The binder covers a patch of the bacterial sulfurtransferase-like selenium metabolism protein YedF that is built from helices and neighboring loops. Phenylalanine, leucine and proline side chains supply nonpolar surface there, interspersed with charged and polar groups.

Target sequence: MNFLYLNSDKMGEGNAQLGRQLLLAFLEKLADSDVPVDVVGCLNSSIFLTTTPDSPALASLRKLEARGARIVTCGICINYFHRRELLQIGEIGSMDRTVQYMTTADRVIRPC

The starting design is a helical minibinder of 89 residues: GMWAIELEALDRLEVLEAYAEEHGAERAFDRLLDRYNKLAYRVYKRTKRRARRAGRSSPTPEGYERARRELMAGVDELRRRLRAAVAAA

Computed backbone of the complex, before any changes:
């Protein structure tokens, strides 16, 4: 099982706008590739990718979902930011499930 | 787009969260953030409705700028209320 772990809205430390552009580019290239992704977990500020109605990441995430990936948004995070009613794709997850995915995955892909 | 505007607001809110932590006002910040997030949802809905009424699938640049102004006004209101809560403590 391959787990895509997203813990930020930015790829890398430094320039915030560049970091956001890099993360979106990574997701687009991954979604257009043959790389298997079974679960996508969004934690912390990466939940803005799944909870913003016009999120530029939605096209890439929908491609991954169409290929069989489960898109999971952190429940603690979505409550902290008060975005529960804004979920655009996938399901709300738990920290117990996140631990399970990270500890049983054959590969954890973490661009951020 | 709305995503970029919301993340710009989040960056500013993180500064205010740090201020709240420094002054022991975390609960006040959490309540004010809840108010802000409800406003942000209303701004999104209003922005989308205006675009649809104009026969568009997405807002105009003016529509995005109006949305940005509304969100930043929400951040400013949070700042004012947070400072007042700290001053009253």
């Amino acid at each position: 099982m391959n787990f895509l772990y997203l813990n930020s809205d930015k790829m890398g430390e430094g320039n915030a706008q560049l970091g956001r552009q890099l993360l979106l580019a990574f997701l687009e290239k991954l979604a257009d590739s043959d790389v298997p992704v079974d679960v996508v977990g969004c934690l912390n500020s990466s939940i803005f990718l799944t909870t913003t109605p016009d999120s530029p990441a939605l096209a890439s995430l929908r491609k991954l979902e169409a290929r069989g990936a489960r898109i999971v948004t952190c429940g603690i995070c979505i409550n902290y930011f008060h975005r529960r009613e804004l979920l655009q794709i996938g399901e709300i997850g738990s920290m117990d499930r996140t631990v399970q995915y990270m500890t049983t995955a054959d590969r954890v892909i973490r661009p951020c | 787009g709305m995503w970029a505007i919301e993340l710009e607001a989040l960056d500013r809110l993180e500064v205010l969260e740090a201020y709240a932590e420094e002054h022991g006002a975390e609960r006040a910040f959490d309540r004010l953030l809840d108010r802000y997030n409800k406003l942000a949802y209303r701004v999104y809905k209003r922005t989308k409705r205006r675009a649809r009424r104009a026969g568009r699938s997405s807002p105009t640049p003016e529509g995005y700028e109006r949305a940005r102004r509304e969100l930043m006004a929400g951040v400013d209101e949070l700042r004012r209320r947070l400072r007042a809560a700290v001053a009253a403590a």

Nothing here is measured: the structures are computed, and every judgment about binding is inferred from them. Each trial makes one substitution in the best design so far and is compared with that design.

## Trial 1: Glu17 to leucine

Problem: What does p.Glu17Leu, which trades an acid for a nonpolar side chain in binder helix 1, do to predicted binding?

Solution: Predicted binding is reduced. Glu17 hydrogen-bonds to target Tyr80, which a leucine side chain cannot do. That loss is a plausible cause, although the variant cannot be placed reliably on the target. Glu17 stays.

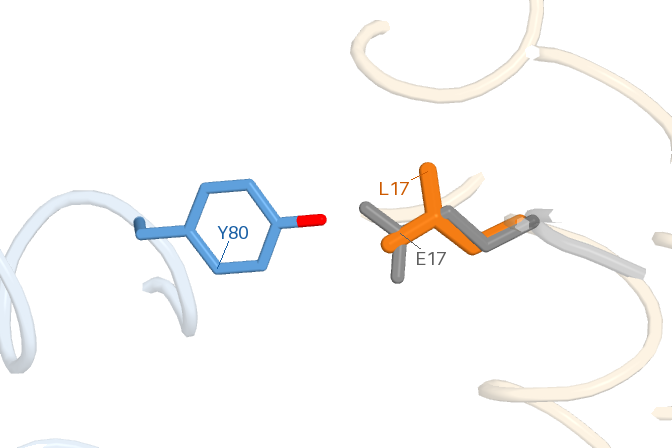
Close-up of p.Glu17Leu laid onto the earlier design's pose, with the old side chain gray, the new one orange and target Tyr80 blue. These views use one predicted model apiece and draw its polar contacts as dashes; the discussion ignores those that don't recur across predictions.

## Trial 2: Asn37 to serine

Problem: How does a shorter polar side chain in helix 2, p.Asn37Ser, fare?

Solution: It is predicted to be roughly neutral and is not kept. Asn37 hydrogen-bonds to the backbone of target Phe81 and rests against His82. The variant's pose is uncertain, so whether serine replaces these contacts remains open.

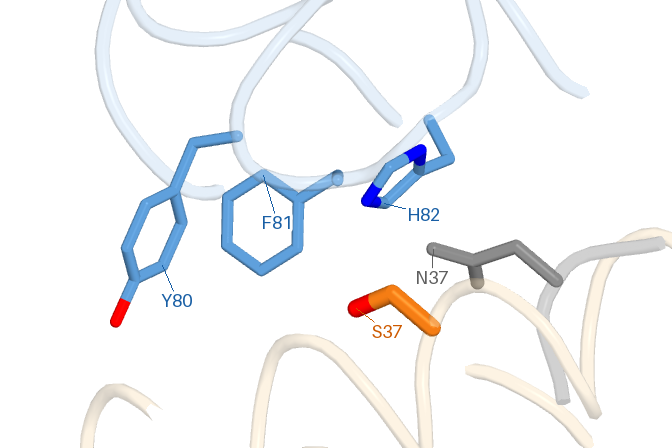
The p.Asn37Ser site with target Tyr80, Phe81 and His82.

## Trial 3: Trp3 to glutamine

Problem: Near the start of helix 1, p.Trp3Gln exchanges an aromatic side chain for an amide. What follows?

Solution: The variant is a poorer predicted binder and is set aside. Trp3 lies against target Arg20, Leu24, Leu49, Thr52, Ser55 and Pro56. The smaller, polar glutamine probably covers this surface less well, though there is no dependable pose to confirm it.

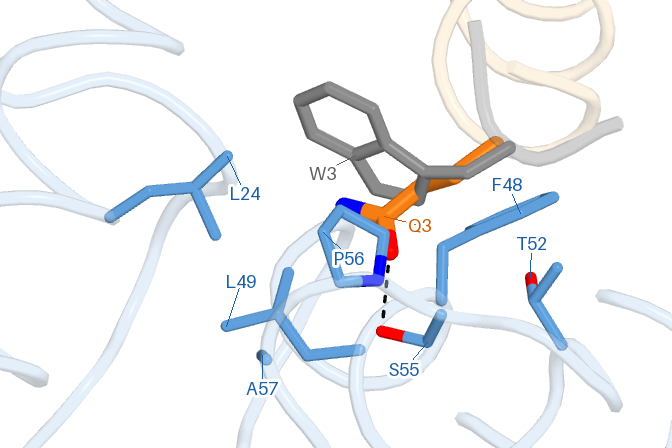
View of p.Trp3Gln among target residues including Leu24, Phe48, Leu49 and Pro56.

## Trial 4: Glu6 to glycine

Problem: What happens when p.Glu6Gly removes a side chain from helix 1?

Solution: Predicted affinity is lower, so Glu6 remains. Glycine cannot reproduce its salt bridge with target Arg83, and also tends to loosen helices. Either effect could matter, but the variant's placement is too uncertain to tell.

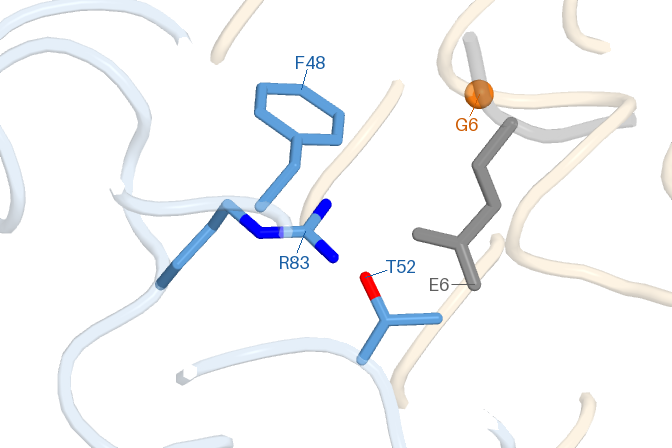
The p.Glu6Gly site with target Phe48, Thr52 and Arg83.

## Trial 5: Lys48 to tryptophan

Problem: How does the design respond to p.Lys48Trp, a large aromatic side chain in helix 2?

Solution: It comes out ahead in the prediction. The binder's Lys48 has no consistent partner on the target, whereas Trp48 lies against target Pro53 and Asp54. Aromatic faces pair well with proline rings, so covering this loop probably explains the gain. Trp48 is carried forward.

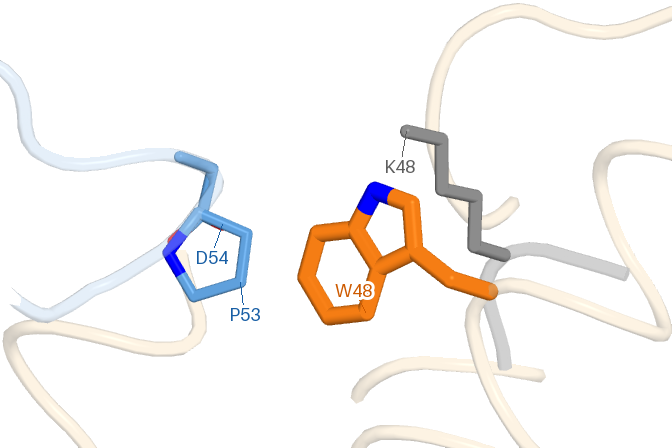
View of p.Lys48Trp beside target Pro53 and Asp54.

## Trial 6: Glu6 to glutamine

Problem: In helix 1, p.Glu6Gln keeps the side chain's length and removes its charge. Does that matter?

Solution: Predicted binding is essentially unchanged. Gln6 still touches target Phe48, and a hydrogen bond to Arg83 replaces the salt bridge, suggesting that a neutral polar partner can suffice. Binder Leu10 loses its packing against target Phe48, as do Asp34 and Asn37 against target His82, without evident net cost. Glu6 is retained.

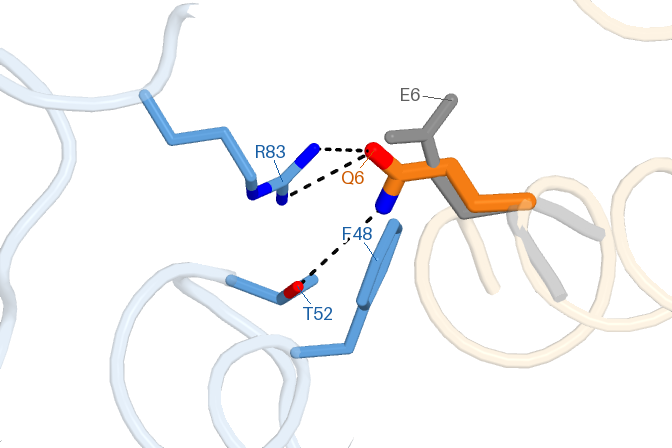
Close-up of p.Glu6Gln with target Phe48, Thr52 and Arg83.

## Trial 7: Trp3 to tyrosine

Problem: What does a smaller aromatic side chain in helix 1, p.Trp3Tyr, bring?

Solution: Predicted affinity is higher, and Tyr3 joins the design. On the target, it keeps Leu49, Thr52, Ser55 and Pro56, gives up Arg20 and Leu24, and gains Phe48 and a backbone hydrogen bond with Asp54. Binder Asp34 stops packing against target His82. Together with the glutamine result, this suggests that the site favors an aromatic residue, with a single ring fitting better.

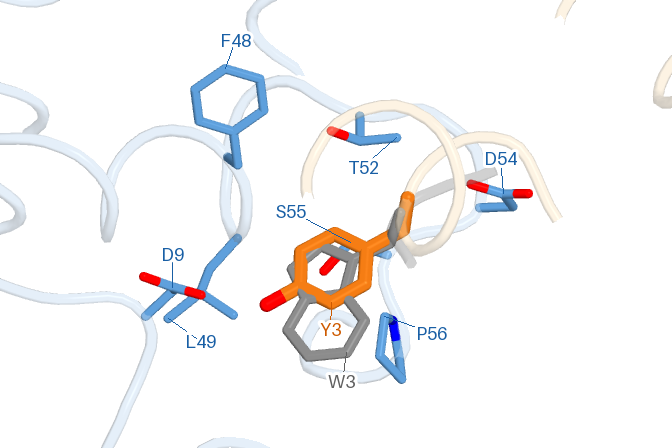
View of p.Trp3Tyr among target residues including Phe48, Leu49, Thr52, Asp54 and Pro56.

## Trial 8: Tyr41 to leucine

Problem: In helix 2, p.Tyr41Leu replaces a ring with a branched aliphatic side chain. Which is favored?

Solution: Leucine gives the better predicted binder and is carried forward. Tyr41 hydrogen-bonds to target Glu85 and touches Leu86, while Leu41 nestles against both without the hydrogen bond. A better nonpolar fit may outweigh a polar bond that has to compete with water.

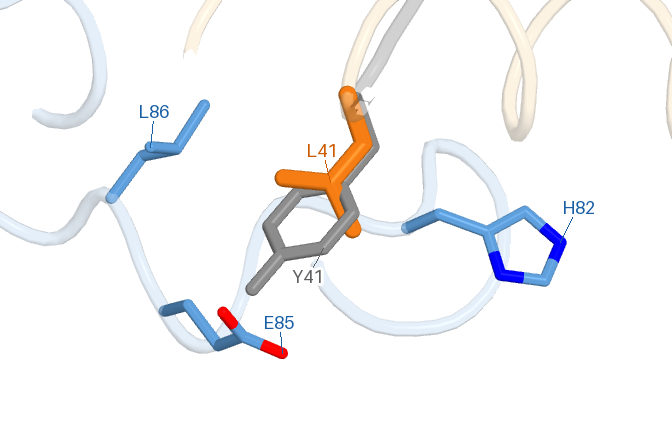
The p.Tyr41Leu site with target His82, Glu85 and Leu86.

## Trial 9: Glu6 to proline

Problem: How does p.Glu6Pro, early in helix 1, affect the design?

Solution: It falls far behind in the prediction and is dropped. Pro6 still meets target Phe48, but the Arg83 salt bridge disappears. Binder Tyr3 also loses its backbone hydrogen bond with target Asp54, and binder Tyr44 its contact with Pro53. Proline lacks a backbone amide hydrogen and may distort the helix, spreading the damage.

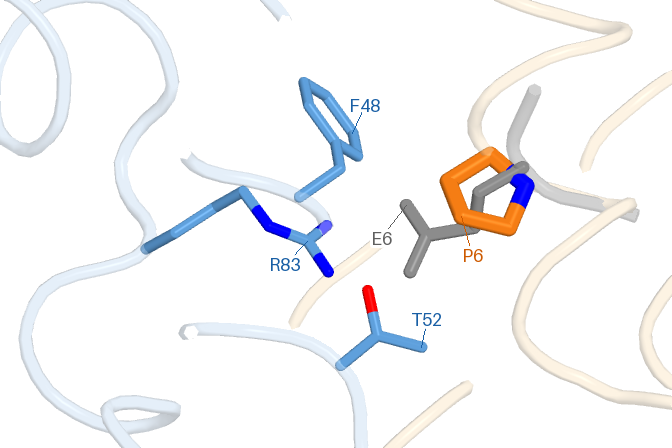
View of p.Glu6Pro with target Phe48, Thr52 and Arg83.

## Trial 10: Glu6 to tryptophan

Problem: What about a bulky aromatic at the same position, p.Glu6Trp?

Solution: This is predicted to be deleterious, and Glu6 stays. Trp6 leans against target Phe48 and Arg83 but forms no salt bridge. Binder Leu7 loses contact with target Asp9 and Phe48, and binder Asp11 loses a salt bridge with target Lys10. The ring appears to unsettle its neighbors while denying Arg83 a polar partner.

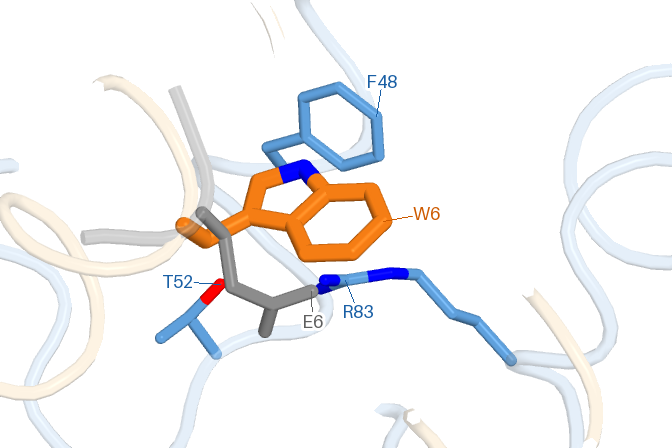
The p.Glu6Trp site beside target Phe48, Thr52 and Arg83.

## Trial 11: Lys38 to arginine

Problem: Does p.Lys38Arg, exchanging one positive side chain for another in helix 2, make a difference?

Solution: The two designs are about level in the prediction, so Lys38 stays. Either residue rests against target His82, and arginine's broader charged group finds no additional partner.

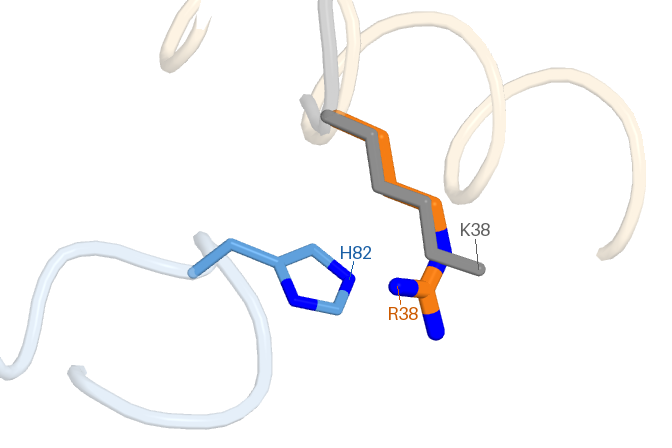
Close-up of p.Lys38Arg with target His82.

## Trial 12: Val15 to glutamate

Problem: What is the effect of adding a negative charge to helix 1 with p.Val15Glu?

Solution: Predicted affinity is about the same. Neither side chain makes lasting contact with the target, which probably accounts for the tolerance. Val15 is retained.

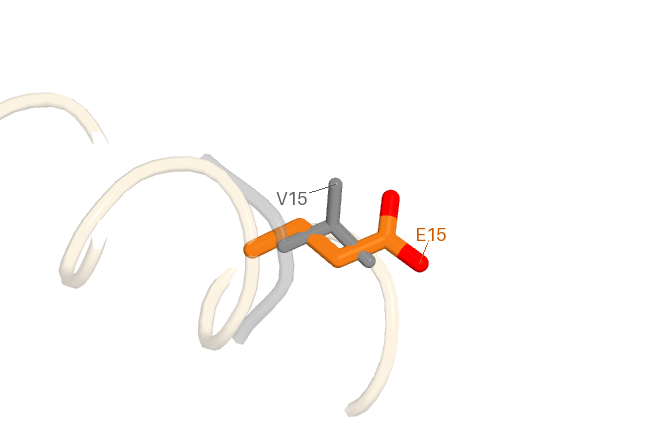
Close-up of p.Val15Glu, with no target residue near enough to be drawn.

## Trial 13: Met2 to lysine

Problem: At the beginning of helix 1, p.Met2Lys makes a flexible nonpolar side chain positive. How does it fare?

Solution: Predicted binding is sharply reduced, and Met2 stays. Both residues make a backbone hydrogen bond with target Asp54, and lysine even adds contacts with Thr52 and Pro53. The contacts do not explain the drop, although drawing a charge partly out of water could be costly.

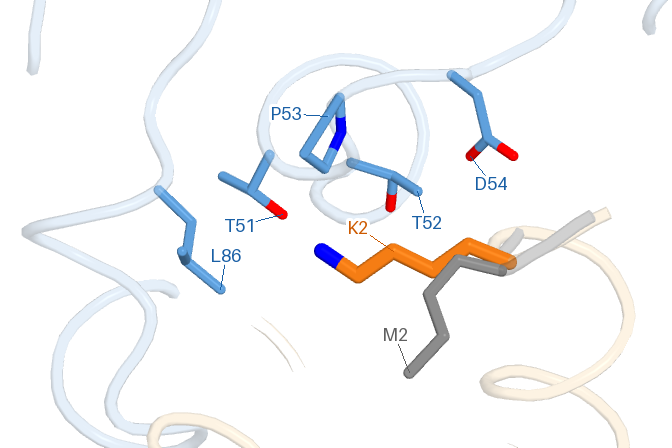
View of p.Met2Lys with target Thr51, Thr52, Pro53, Asp54 and Leu86.

## Trial 14: Leu41 to phenylalanine

Problem: How does p.Leu41Phe, a ring without tyrosine's hydroxyl, compare with leucine in helix 2?

Solution: It comes out behind in the prediction, so Leu41 remains. Both residues touch target Glu85 and Leu86, leaving the contacts alone uninformative. Since tyrosine also trails leucine, this spot probably suits a compact aliphatic shape better than a flat ring.

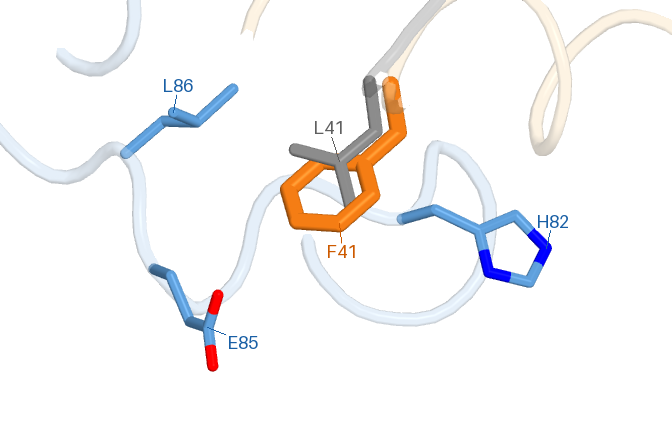
The p.Leu41Phe site with target His82, Glu85 and Leu86.

## Trial 15: Leu7 to tyrosine

Problem: What happens when p.Leu7Tyr puts a ring and a hydroxyl into helix 1?

Solution: The result is a poorer predicted binder, and Leu7 stays. Tyr7 keeps leucine's packing against target Asp9, Arg20 and Phe48, but trades a backbone hydrogen bond with Arg20 for a bond to the backbone of Ser45. Binder Glu6 gains a hydrogen bond to target Thr52. However, binder Tyr3 loses target Phe48, and binder Asp11 its salt bridge with target Lys10, suggesting that the extra bulk costs more than it adds.

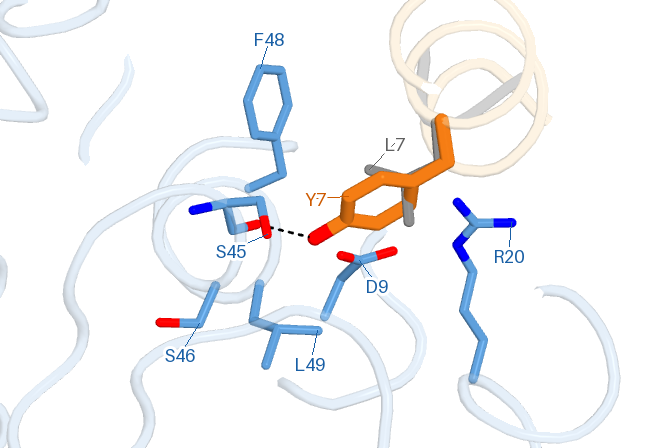
View of p.Leu7Tyr among target residues including Asp9, Arg20, Ser45 and Phe48.

## Trial 16: Tyr64 to arginine

Problem: In helix 3, what does the positive charge of p.Tyr64Arg change?

Solution: The substitution is predicted to be about neutral and is not adopted. Tyr64 hydrogen-bonds to target Asp54, while arginine finds no stable partner, and binder Asp11 now sits near the like-charged target Asp9. Neither change seems to weigh much.

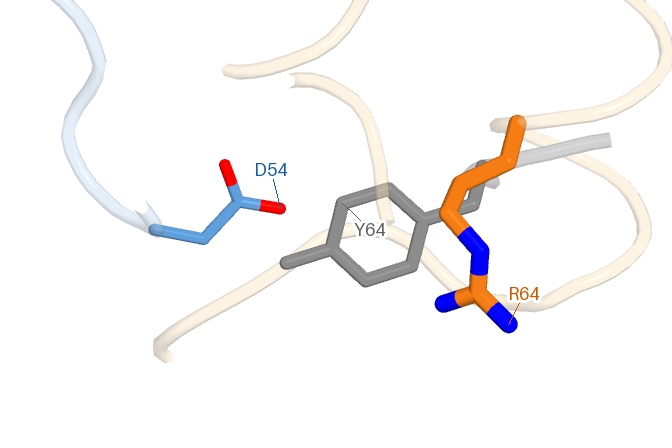
Close-up of p.Tyr64Arg with target Asp54.

## Trial 17: Tyr44 to threonine

Problem: How does p.Tyr44Thr, replacing a ring in helix 2 with a small branched side chain, turn out?

Solution: Predicted binding is greatly improved, and Thr44 is kept. Tyr44 hydrogen-bonds to target Thr52 and Arg83 and lies against Pro53, Arg83 and Leu86. Threonine retains only Pro53 and Leu86, while binder Met2 gains contact with target Thr52. These contacts do not readily explain so large a gain, but removing the ring may let the helices settle more comfortably.

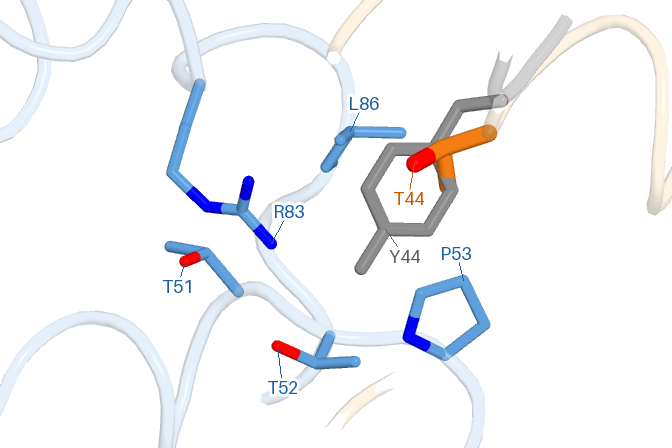
The p.Tyr44Thr site with target Thr51, Thr52, Pro53, Arg83 and Leu86.

## What the predictions favor

The best design overall carries p.Trp3Tyr/p.Tyr41Leu/p.Tyr44Thr/p.Lys48Trp. It is a far better predicted binder than the start, and its interface is modelled with confidence.

Final sequence: GMYAIELEALDRLEVLEAYAEEHGAERAFDRLLDRYNKLALRVTKRTWRRARRAGRSSPTPEGYERARRELMAGVDELRRRLRAAVAAA

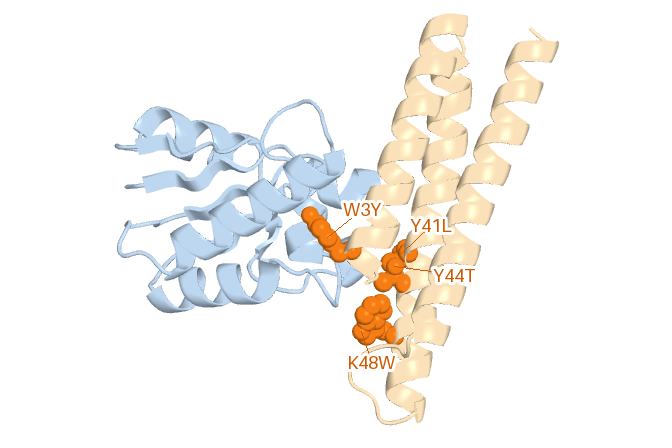
The whole final complex, with the target pale blue, the binder pale orange and side chains that differ from the start as orange spheres.

On binder helix 1, the predictions favor tyrosine at position 3 against target Phe48, Leu49 and the adjoining loop, with methionine at 2 and leucine at 7. Position 6 does best as a polar partner for target Arg83, either glutamate or glutamine. Binder Leu10 and Asp11 also meet the target, at Phe48 and Arg20 respectively, but their alternatives are untested.

On helix 2, the predictions favor compact side chains near target Leu86, namely leucine at 41 and threonine at 44, and a broad tryptophan at 48 over target Pro53 and Asp54. Binder positions 15, 37, 38 and 64 appear to tolerate the one substitution tried at each.

The predictions disfavor lysine at binder position 2, glutamine at 3, leucine at 17, and glycine, proline or tryptophan at 6, along with the aromatic rings examined at 7, 41 and 44. On this surface, a side chain that fits its space appears to count for more than an extra hydrogen bond.